# Mutating a minibinder against a PPOX class oxidoreductase

The target is a PPOX class F420-dependent oxidoreductase from Actinomycetes.

Target sequence: MALPAEARALLTAPNFAFVATLQPDGSPQTSIVWVKSDEEAVYFSTLKDRRKYANLARDPRVSLIVQDPEDPQRYVEVRGRAALSDDPERTLIEELALAYTGKPFRQEAPDKVRVIVRVVPEKVVHYAGPGQVRHLS

Starting binder sequence: SLEERQYKNLASAYILMKRFLESGNADSDSREYLRKMYDFIVAYMKYLKNGGKDEDFSFDGLTLDDFYDFINS

Predicted starting complex, target first:
């Protein structure tokens, strides 16, 4: 499913995303990530030794929310499935660091393995303000 | 500017974190993570309001780079 243009506007600007993954018992685990998107997917970076990676490797269901920084009652929710791939060149985290901070990402210990999480949307909801919910997919 | 966008992003993140922490929907590890992030954001926003510069900021021994490491872990 392609990302609707309105969702892409919030997902391509350097806005924080809140990501929920599923614990073994089905409860949500929430964390904050930097994101980028293209016409088809939302991407974020994580480390291979983190709980969100383990959760997604076991159960790829993922939900993320990005708020409009001008109006926190306006936000986009993306529900989908994660595809995981190693990022040994750290290309995604460096791209995100430049977009969000204007600087390279801090050097990490040699044993840290970066992973690209590609979220393929199944449902996209745009909350355009009070009483204005739009299902974009 | 990038600084203005960062402040707005922090303010919106503050609102979501506060709501999530109040809802009781997260397990204890997620709550601890989000509380740390929340406290850092509150401190950083106060620092910026007082005219502080990013390179000089720290909170509870954590720098802004430490915070970015937490975000993308």
């Amino acid at each position: 499913m392609a990302l609707p243009a309105e969702a892409r506007a919030l997902l391509t600007a350097p806005n924080f995303a809140f990501v929920a993954t599923l614990q073994p018992d089905g409860s949500p685990q929430t964390s904050i990530v930097w994101v980028k998107s293209d016409e088809e997917a939302v991407y974020f970076s994580t480390l291979k030794d983190r709980r969100k990676y383990a959760n997604l490797a076991r159960d790829p269901r993922v939900s993320l929310i990005v708020q409009d920084p001008e109006d926190p009652q306006r936000y986009v929710e993306v529900r989908g499935r994660a595809a995981l791939s190693d990022d040994p060149e750290r290309t995604l985290i460096e791209e995100l660091a430049l977009a969000y901070t204007g600087k390279p990402f801090r050097q990490e210990a040699p044993d840290k393995v970066r992973v690209i999480v590609r979220v393929v949307p199944e449902k996209v909801v745009h909350y355009a303000g009070p009483g204005q919910v739009r299902h974009l997919s | 500017s990038l600084e203005e966008r960062q402040y707005k992003n922090l303010a919106s993140a503050y609102i979501l974190m506060k709501r999530f922490l109040e809802s009781g929907n997260a397990d204890s590890d997620s709550r601890e993570y989000l509380r740390k992030m929340y406290d850092f954001i509150v401190a950083y926003m106060k620092y910026l309001k007082n005219g502080g510069k990013d390179e000089d900021f720290s909170f509870d021994g954590l720098t802004l780079d430490d915070f970015y490491d937490f975000i993308n872990s």

Every structure and effect on binding here is a computational prediction, not a measurement.

## R5A and K8R

Q: What do R5A and K8R do in the binder's first helix?

A: Predicted binding is essentially unchanged, so the starting design remains the incumbent. Alanine gives up R5's packing against target P14 and hydrogen bond to target N15, while R8 preserves the salt bridge to target E70. R5's contacts seem dispensable in this pairing.

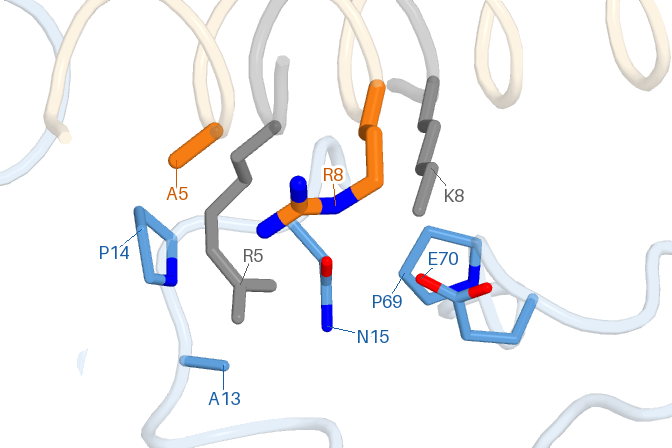
R5A and K8R near target P14, N15, P69 and E70, with old side chains gray, new ones orange and target residues blue. Only one of the repeated predictions is pictured each time, with dashes for its possible hydrogen bonds; the discussion ignores those that don't recur across predictions.

## K8R and L34K

Q: What if K8R comes with L34K, in helix 2?

A: This candidate shows a predicted loss and cannot be placed reliably on the target. Binder L34 had rested against target T30, where a charge may be unwelcome.

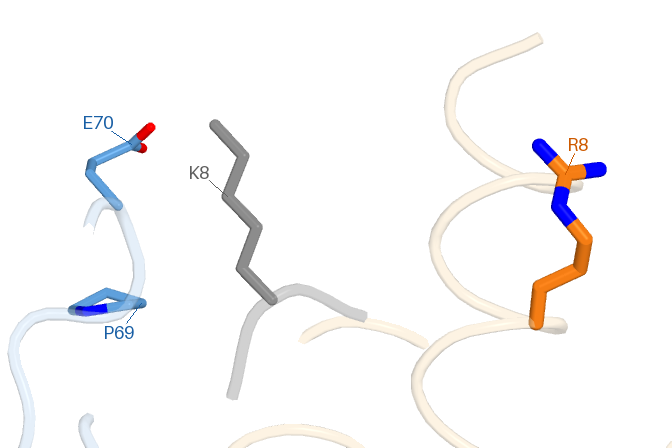
K8R overlaid on the incumbent's pose, beside target P69 and E70.

## K8E and I15W

Q: How does helix 1 take K8E and I15W?

A: The prediction stays about level. Reversing the charge removes the salt bridge to target E70, suggesting that it contributes little, and tryptophan takes over isoleucine's contact with target P72. Neither mutation is kept.

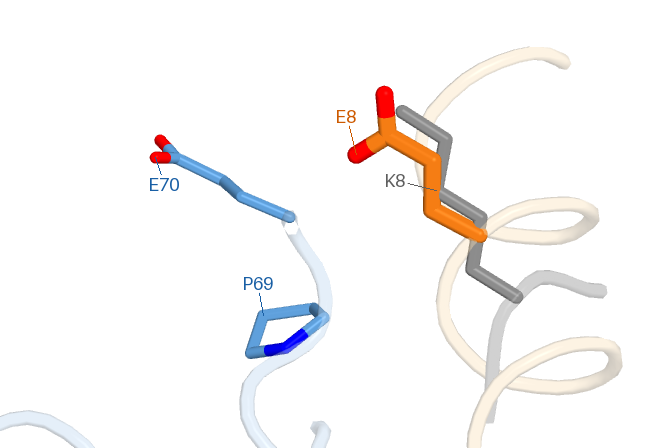
K8E beside target P69 and E70.

## Y68L and N72F

Q: What follows from Y68L and N72F in helix 3?

A: A large predicted loss follows, with no dependable model of the complex. Binder Y68 had touched target W34 and T101, while N72 had hydrogen-bonded to the target's W34 backbone. Phenylalanine's side chain cannot make that bond, though either mutation could be responsible.

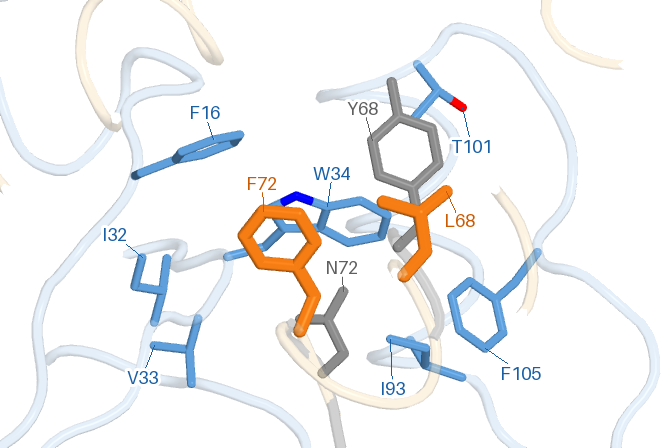
Y68L and N72F among target W34, I93, T101 and F105.

## K8V and I71F

Q: How does K8V in helix 1 fare with I71F in helix 3?

A: The pair gives a predicted loss, and its placement is uncertain. Valine cannot form K8's salt bridge to target E70, and phenylalanine may be too bulky where I71 fitted against target F16, I32 and W34.

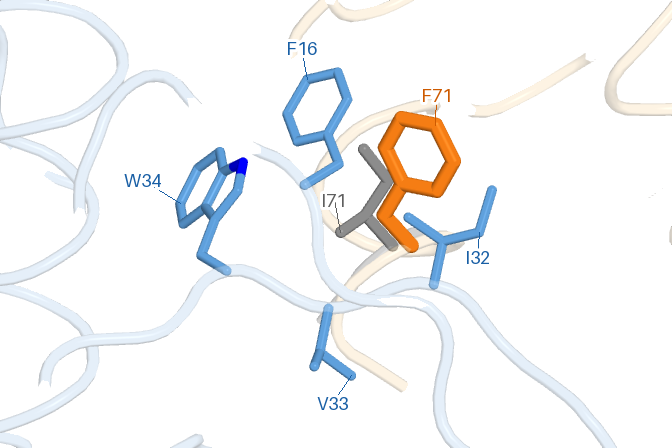
I71F with target F16, I32, V33 and W34.

## K8L and Y68K

Q: What about K8L and Y68K, in the same helices?

A: The result is a predicted loss, with new contacts too uncertain to read. Leucine removes the charge facing target E70, while lysine replaces an aromatic ring beside target W34 and T101, plausibly a poor place for a charge.

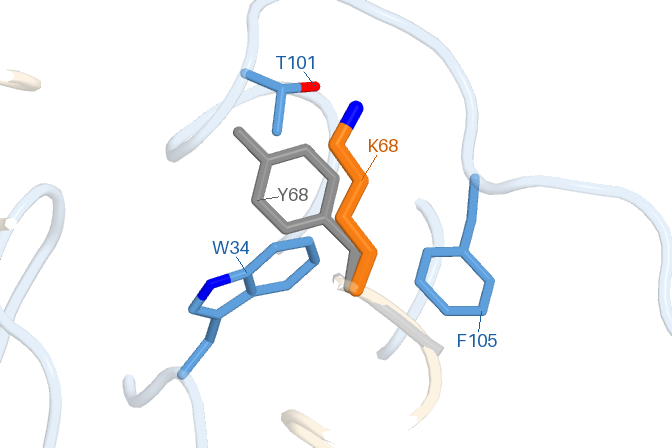
Y68K near target W34, T101 and F105.

## L2I and S73V

Q: Do L2I and S73V, at opposite ends of the binder, matter?

A: They bring a predicted loss and leave the binding arrangement unresolved. L2 had touched target T101, and S73 had made backbone hydrogen bonds to target T46 and K52. Branching close to the backbone might disturb either site.

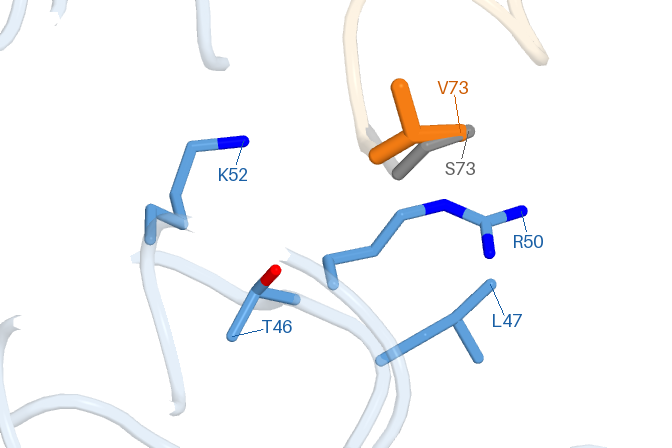
S73V among target T46, L47, R50 and K52.

## S30N

Q: What does S30N do alone in helix 2?

A: It yields a predicted gain and becomes the incumbent. Serine only grazed target P28, Q29 and T30. Asparagine packs against target Q29 and hydrogen-bonds to T30, including its backbone. The longer polar side chain seems to reach this strand better, although helix 1 contacts also shift.

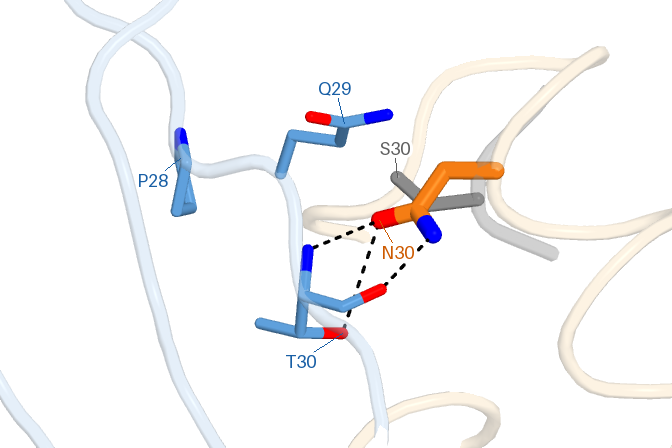
S30N beside target P28, Q29 and T30.

## N9H and D66L

Q: How do N9H in helix 1 and D66L in helix 3 compare with this incumbent?

A: They produce a predicted loss. Histidine keeps the hydrogen bond to the target's P14 backbone but loses N9's contact with target F16. Leucine forfeits D66's salt bridge to target R106. Either could explain the decline.

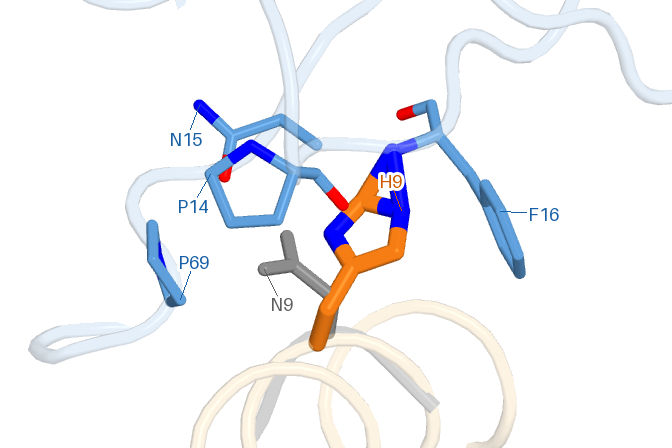
N9H with target P14, N15, F16 and P69.

## R5Q and M17L

Q: What happens with R5Q and M17L in helix 1?

A: There is a predicted gain, and both are carried forward. Q5 only brushes the target, giving up R5's hydrogen bond to target N15. L17 retains methionine's contact with target I32 and adds F18, while binder D27 gains a salt bridge to target R51. Better hydrophobic fit is plausible, but neither mutation is tested alone.

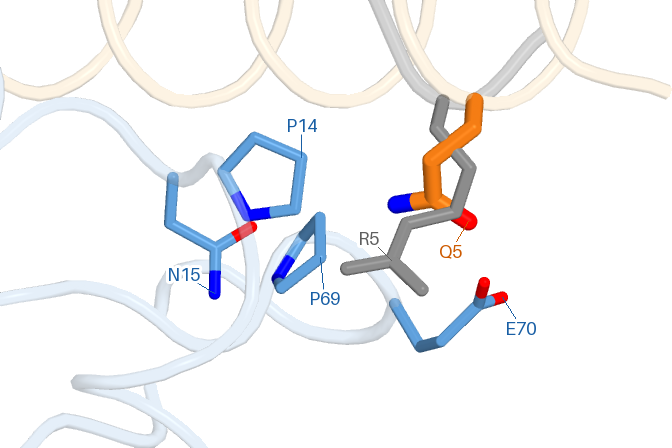
R5Q near target P14, N15, P69 and E70.

## N72E and S73G

Q: How does the binder's C-terminus respond to N72E and S73G?

A: The predicted loss is large. E72 loses asparagine's contact with target W34 and its backbone hydrogen bond to target R114. G73 still bonds to target K52 but lets go of T46 and R50. Added charge and flexibility may together loosen this end.

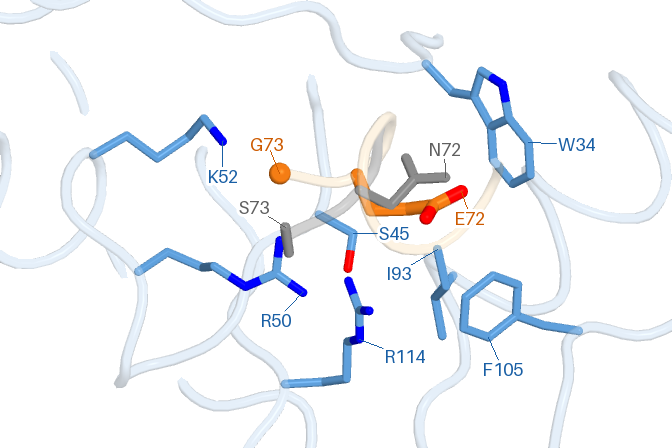
N72E and S73G among target W34, R50, K52, I93, F105 and R114.

## Y68D and S73D

Q: What do the acidic mutations Y68D and S73D do near that end?

A: Together they give a predicted loss. D73 adds a salt bridge to target R50 but drops the backbone bond to target K52. D68 touches target W34 without reaching T101. The new charge pair apparently cannot offset what is lost.

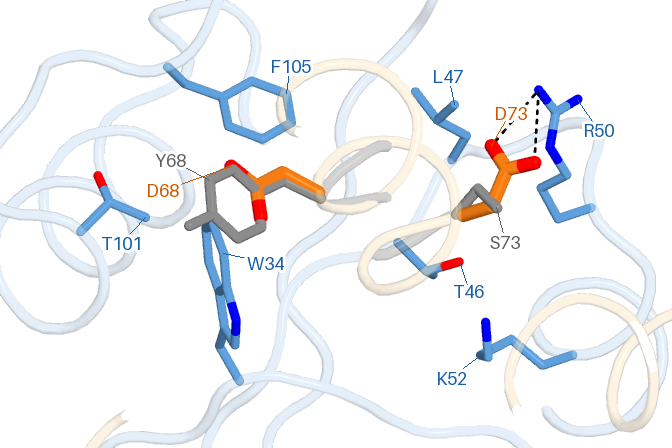
Y68D and S73D with target W34, T46, R50, K52 and T101.

## Q6M and L16R

Q: What comes of Q6M and L16R in helix 1?

A: A predicted gain makes this candidate the incumbent. Q6 had no stable partner, whereas methionine lies against target F16. R16 keeps leucine's packing with target F18 and Q67 and adds a hydrogen bond to Q67. Arginine's nonpolar stem and polar tip seem suited to this mixed surface, though either mutation may supply the gain.

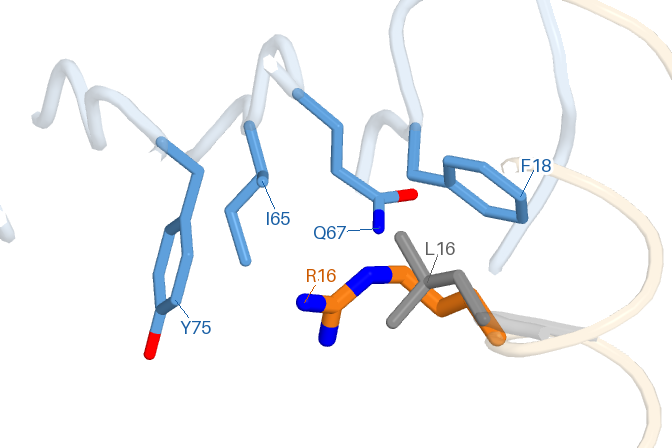
L16R beside target F18, I65, Q67 and Y75.

## Y68L

Q: What does Y68L do by itself in helix 3?

A: It causes a large predicted loss. Leucine still meets target W34 but no longer T101, and binder D65 trades its salt bridge to target R106 for a backbone hydrogen bond. Hydrophobicity alone appears insufficient here; tyrosine's reach and ring shape probably matter.

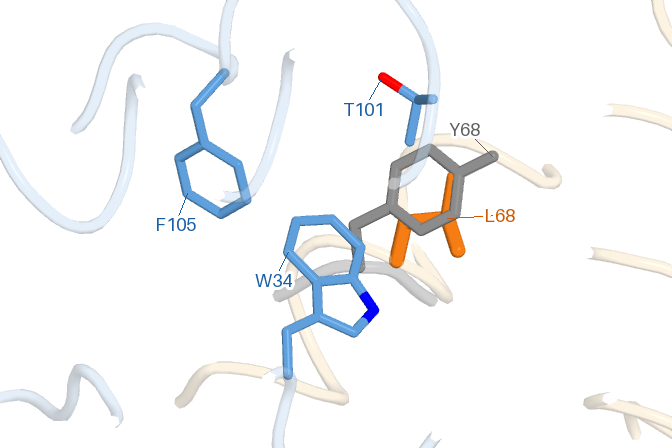
Y68L near target W34, T101 and F105.

## F20I and D27T

Q: How do F20I in helix 1 and D27T in the following loop fare?

A: The pair delivers a predicted gain and joins the incumbent. Binder position 20 switches from target T30 to F18, and binder R16 now reaches target I65. T27 gives up a hydrogen bond to target Q23 and just skims target S27. Closer hydrophobic packing may outweigh that bond, but the effects are not separated.

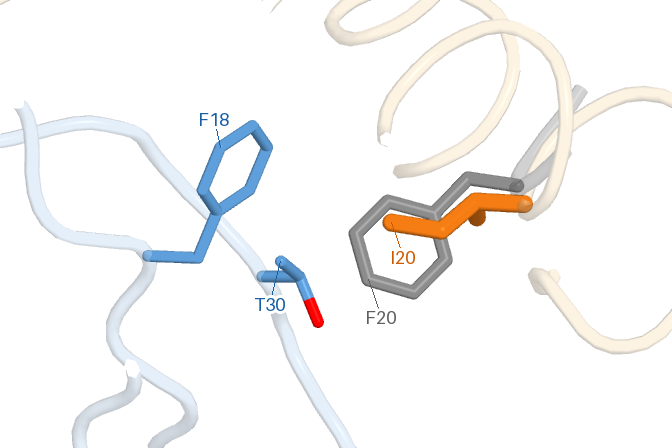
F20I with target F18 and T30.

## Y68L and D69A

Q: What if Y68L is paired with its helix 3 neighbor, D69A?

A: The outcome is a predicted loss. L68 again misses target T101. A69 loses the salt bridge to target R106, but touches target F105 and removes a negative charge near target E108. That might soften the cost of Y68L, although the incumbent has changed since it was tested alone.

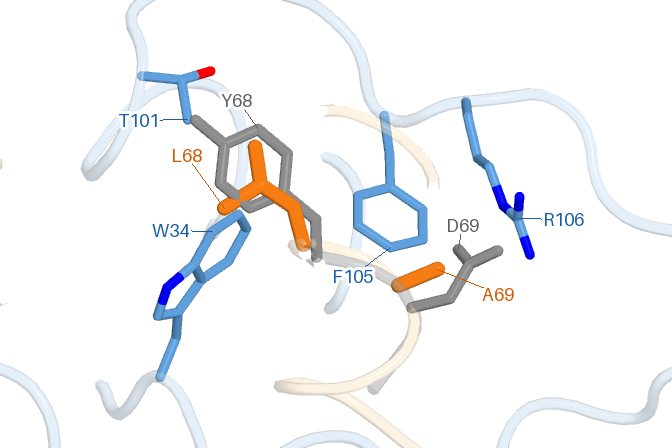
Y68L and D69A near target W34, T101, F105 and R106.

## L10I and N30K

Q: What is the effect of L10I in helix 1 with N30K in helix 2?

A: This candidate suffers a large predicted loss. I10 preserves the contact with target F16. K30 stays against target Q29 but loses the hydrogen bond to the target's T30 backbone, and binder L34 also parts from T30. N30K therefore looks the likelier cause.

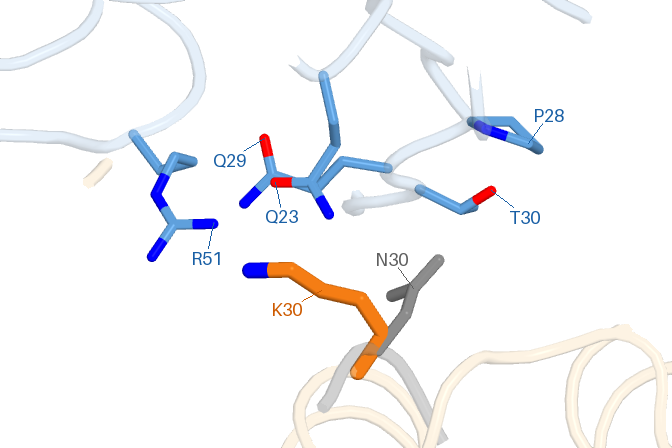
N30K among target Q23, P28, Q29, T30 and R51.

## Y33F and I41L

Q: How does helix 2 take Y33F and I41L?

A: A large predicted loss results. Without its hydroxyl, binder residue 33 loses the hydrogen bond to the target's I32 backbone, along with its packing against target S31. I41 had only a glancing contact with target I32 to lose, so the hydroxyl probably matters more.

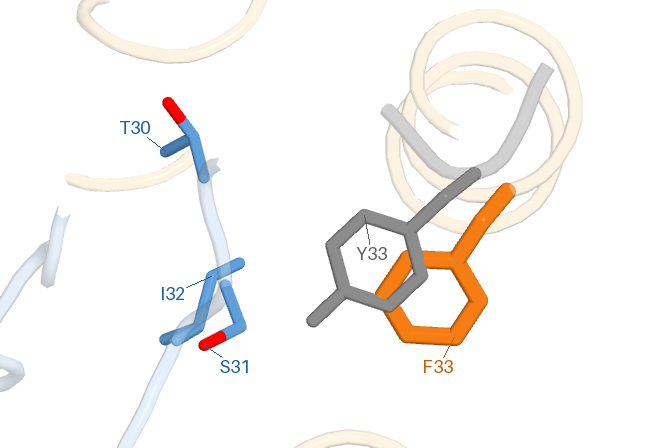
Y33F beside target T30, S31 and I32.

## N30S and Y68N

Q: What does the helix 2 reversion N30S do with Y68N in helix 3?

A: The combination brings a large predicted loss. Serine keeps the bond to the target's T30 backbone but loses target Q29, while N68 touches target W34 and misses T101. Earlier single mutations suggest that both changes contribute.

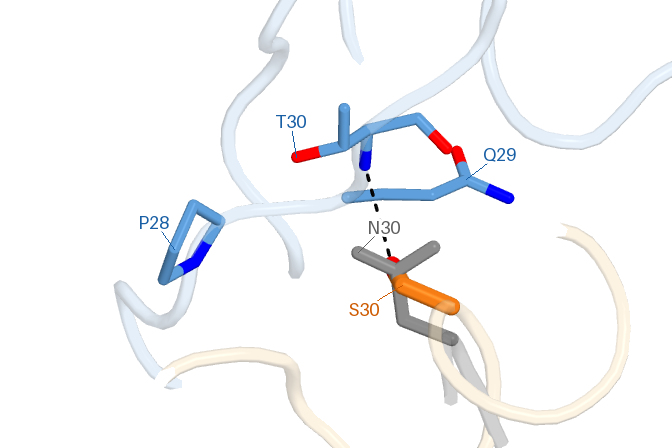
N30S beside target P28, Q29 and T30.

## The resulting design

The best design carries R5Q, Q6M, L16R, M17L, F20I, D27T and S30N. It shows a large predicted gain over the start, with a confidently modelled interface.

Final binder sequence: SLEEQMYKNLASAYIRLKRILESGNATSDNREYLRKMYDFIVAYMKYLKNGGKDEDFSFDGLTLDDFYDFINS

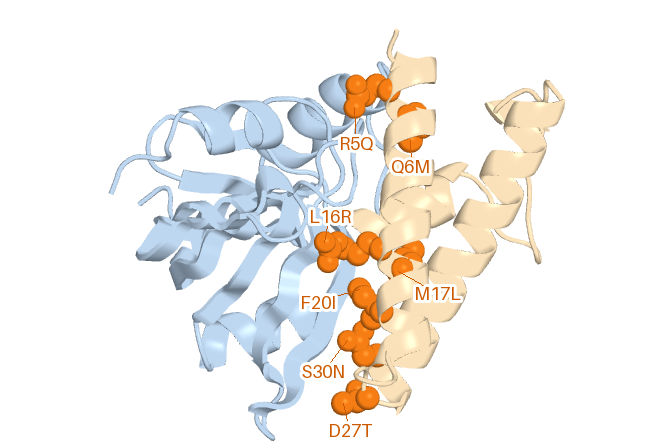
The final complex, with the target pale blue, the binder pale orange and side chains that differ from the start as orange spheres.

## What this target wants from a binder

In helix 1, the predictions favor nonpolar side chains against the target's aromatic residues: binder M6 and L10 on target F16, and binder L17 and I20 on target F18. Binder R16 combines packing with a hydrogen bond to target Q67. The mutations here arrive in pairs, so their individual worth is uncertain. Positive charges at binder positions 5 and 8 appear optional.

In helix 2, they favor polar groups that reach the target's strand backbone, with binder N30 bonding to target T30 and binder Y33 to target I32. Asparagine at 30 is the only gain traced to a single mutation.

At the C-terminal end, they favor keeping binder Y68 across target W34 and T101, since every candidate replacing it shows a predicted loss. Paired mutations also support an aliphatic I71, small polar N72 and S73 and, more tentatively, acidic residues facing target R106.

The predictions argue against shortening or charging binder position 68, removing the hydroxyl at 33, placing lysine at 30 or 34, and putting bulky rings at 71 or 72.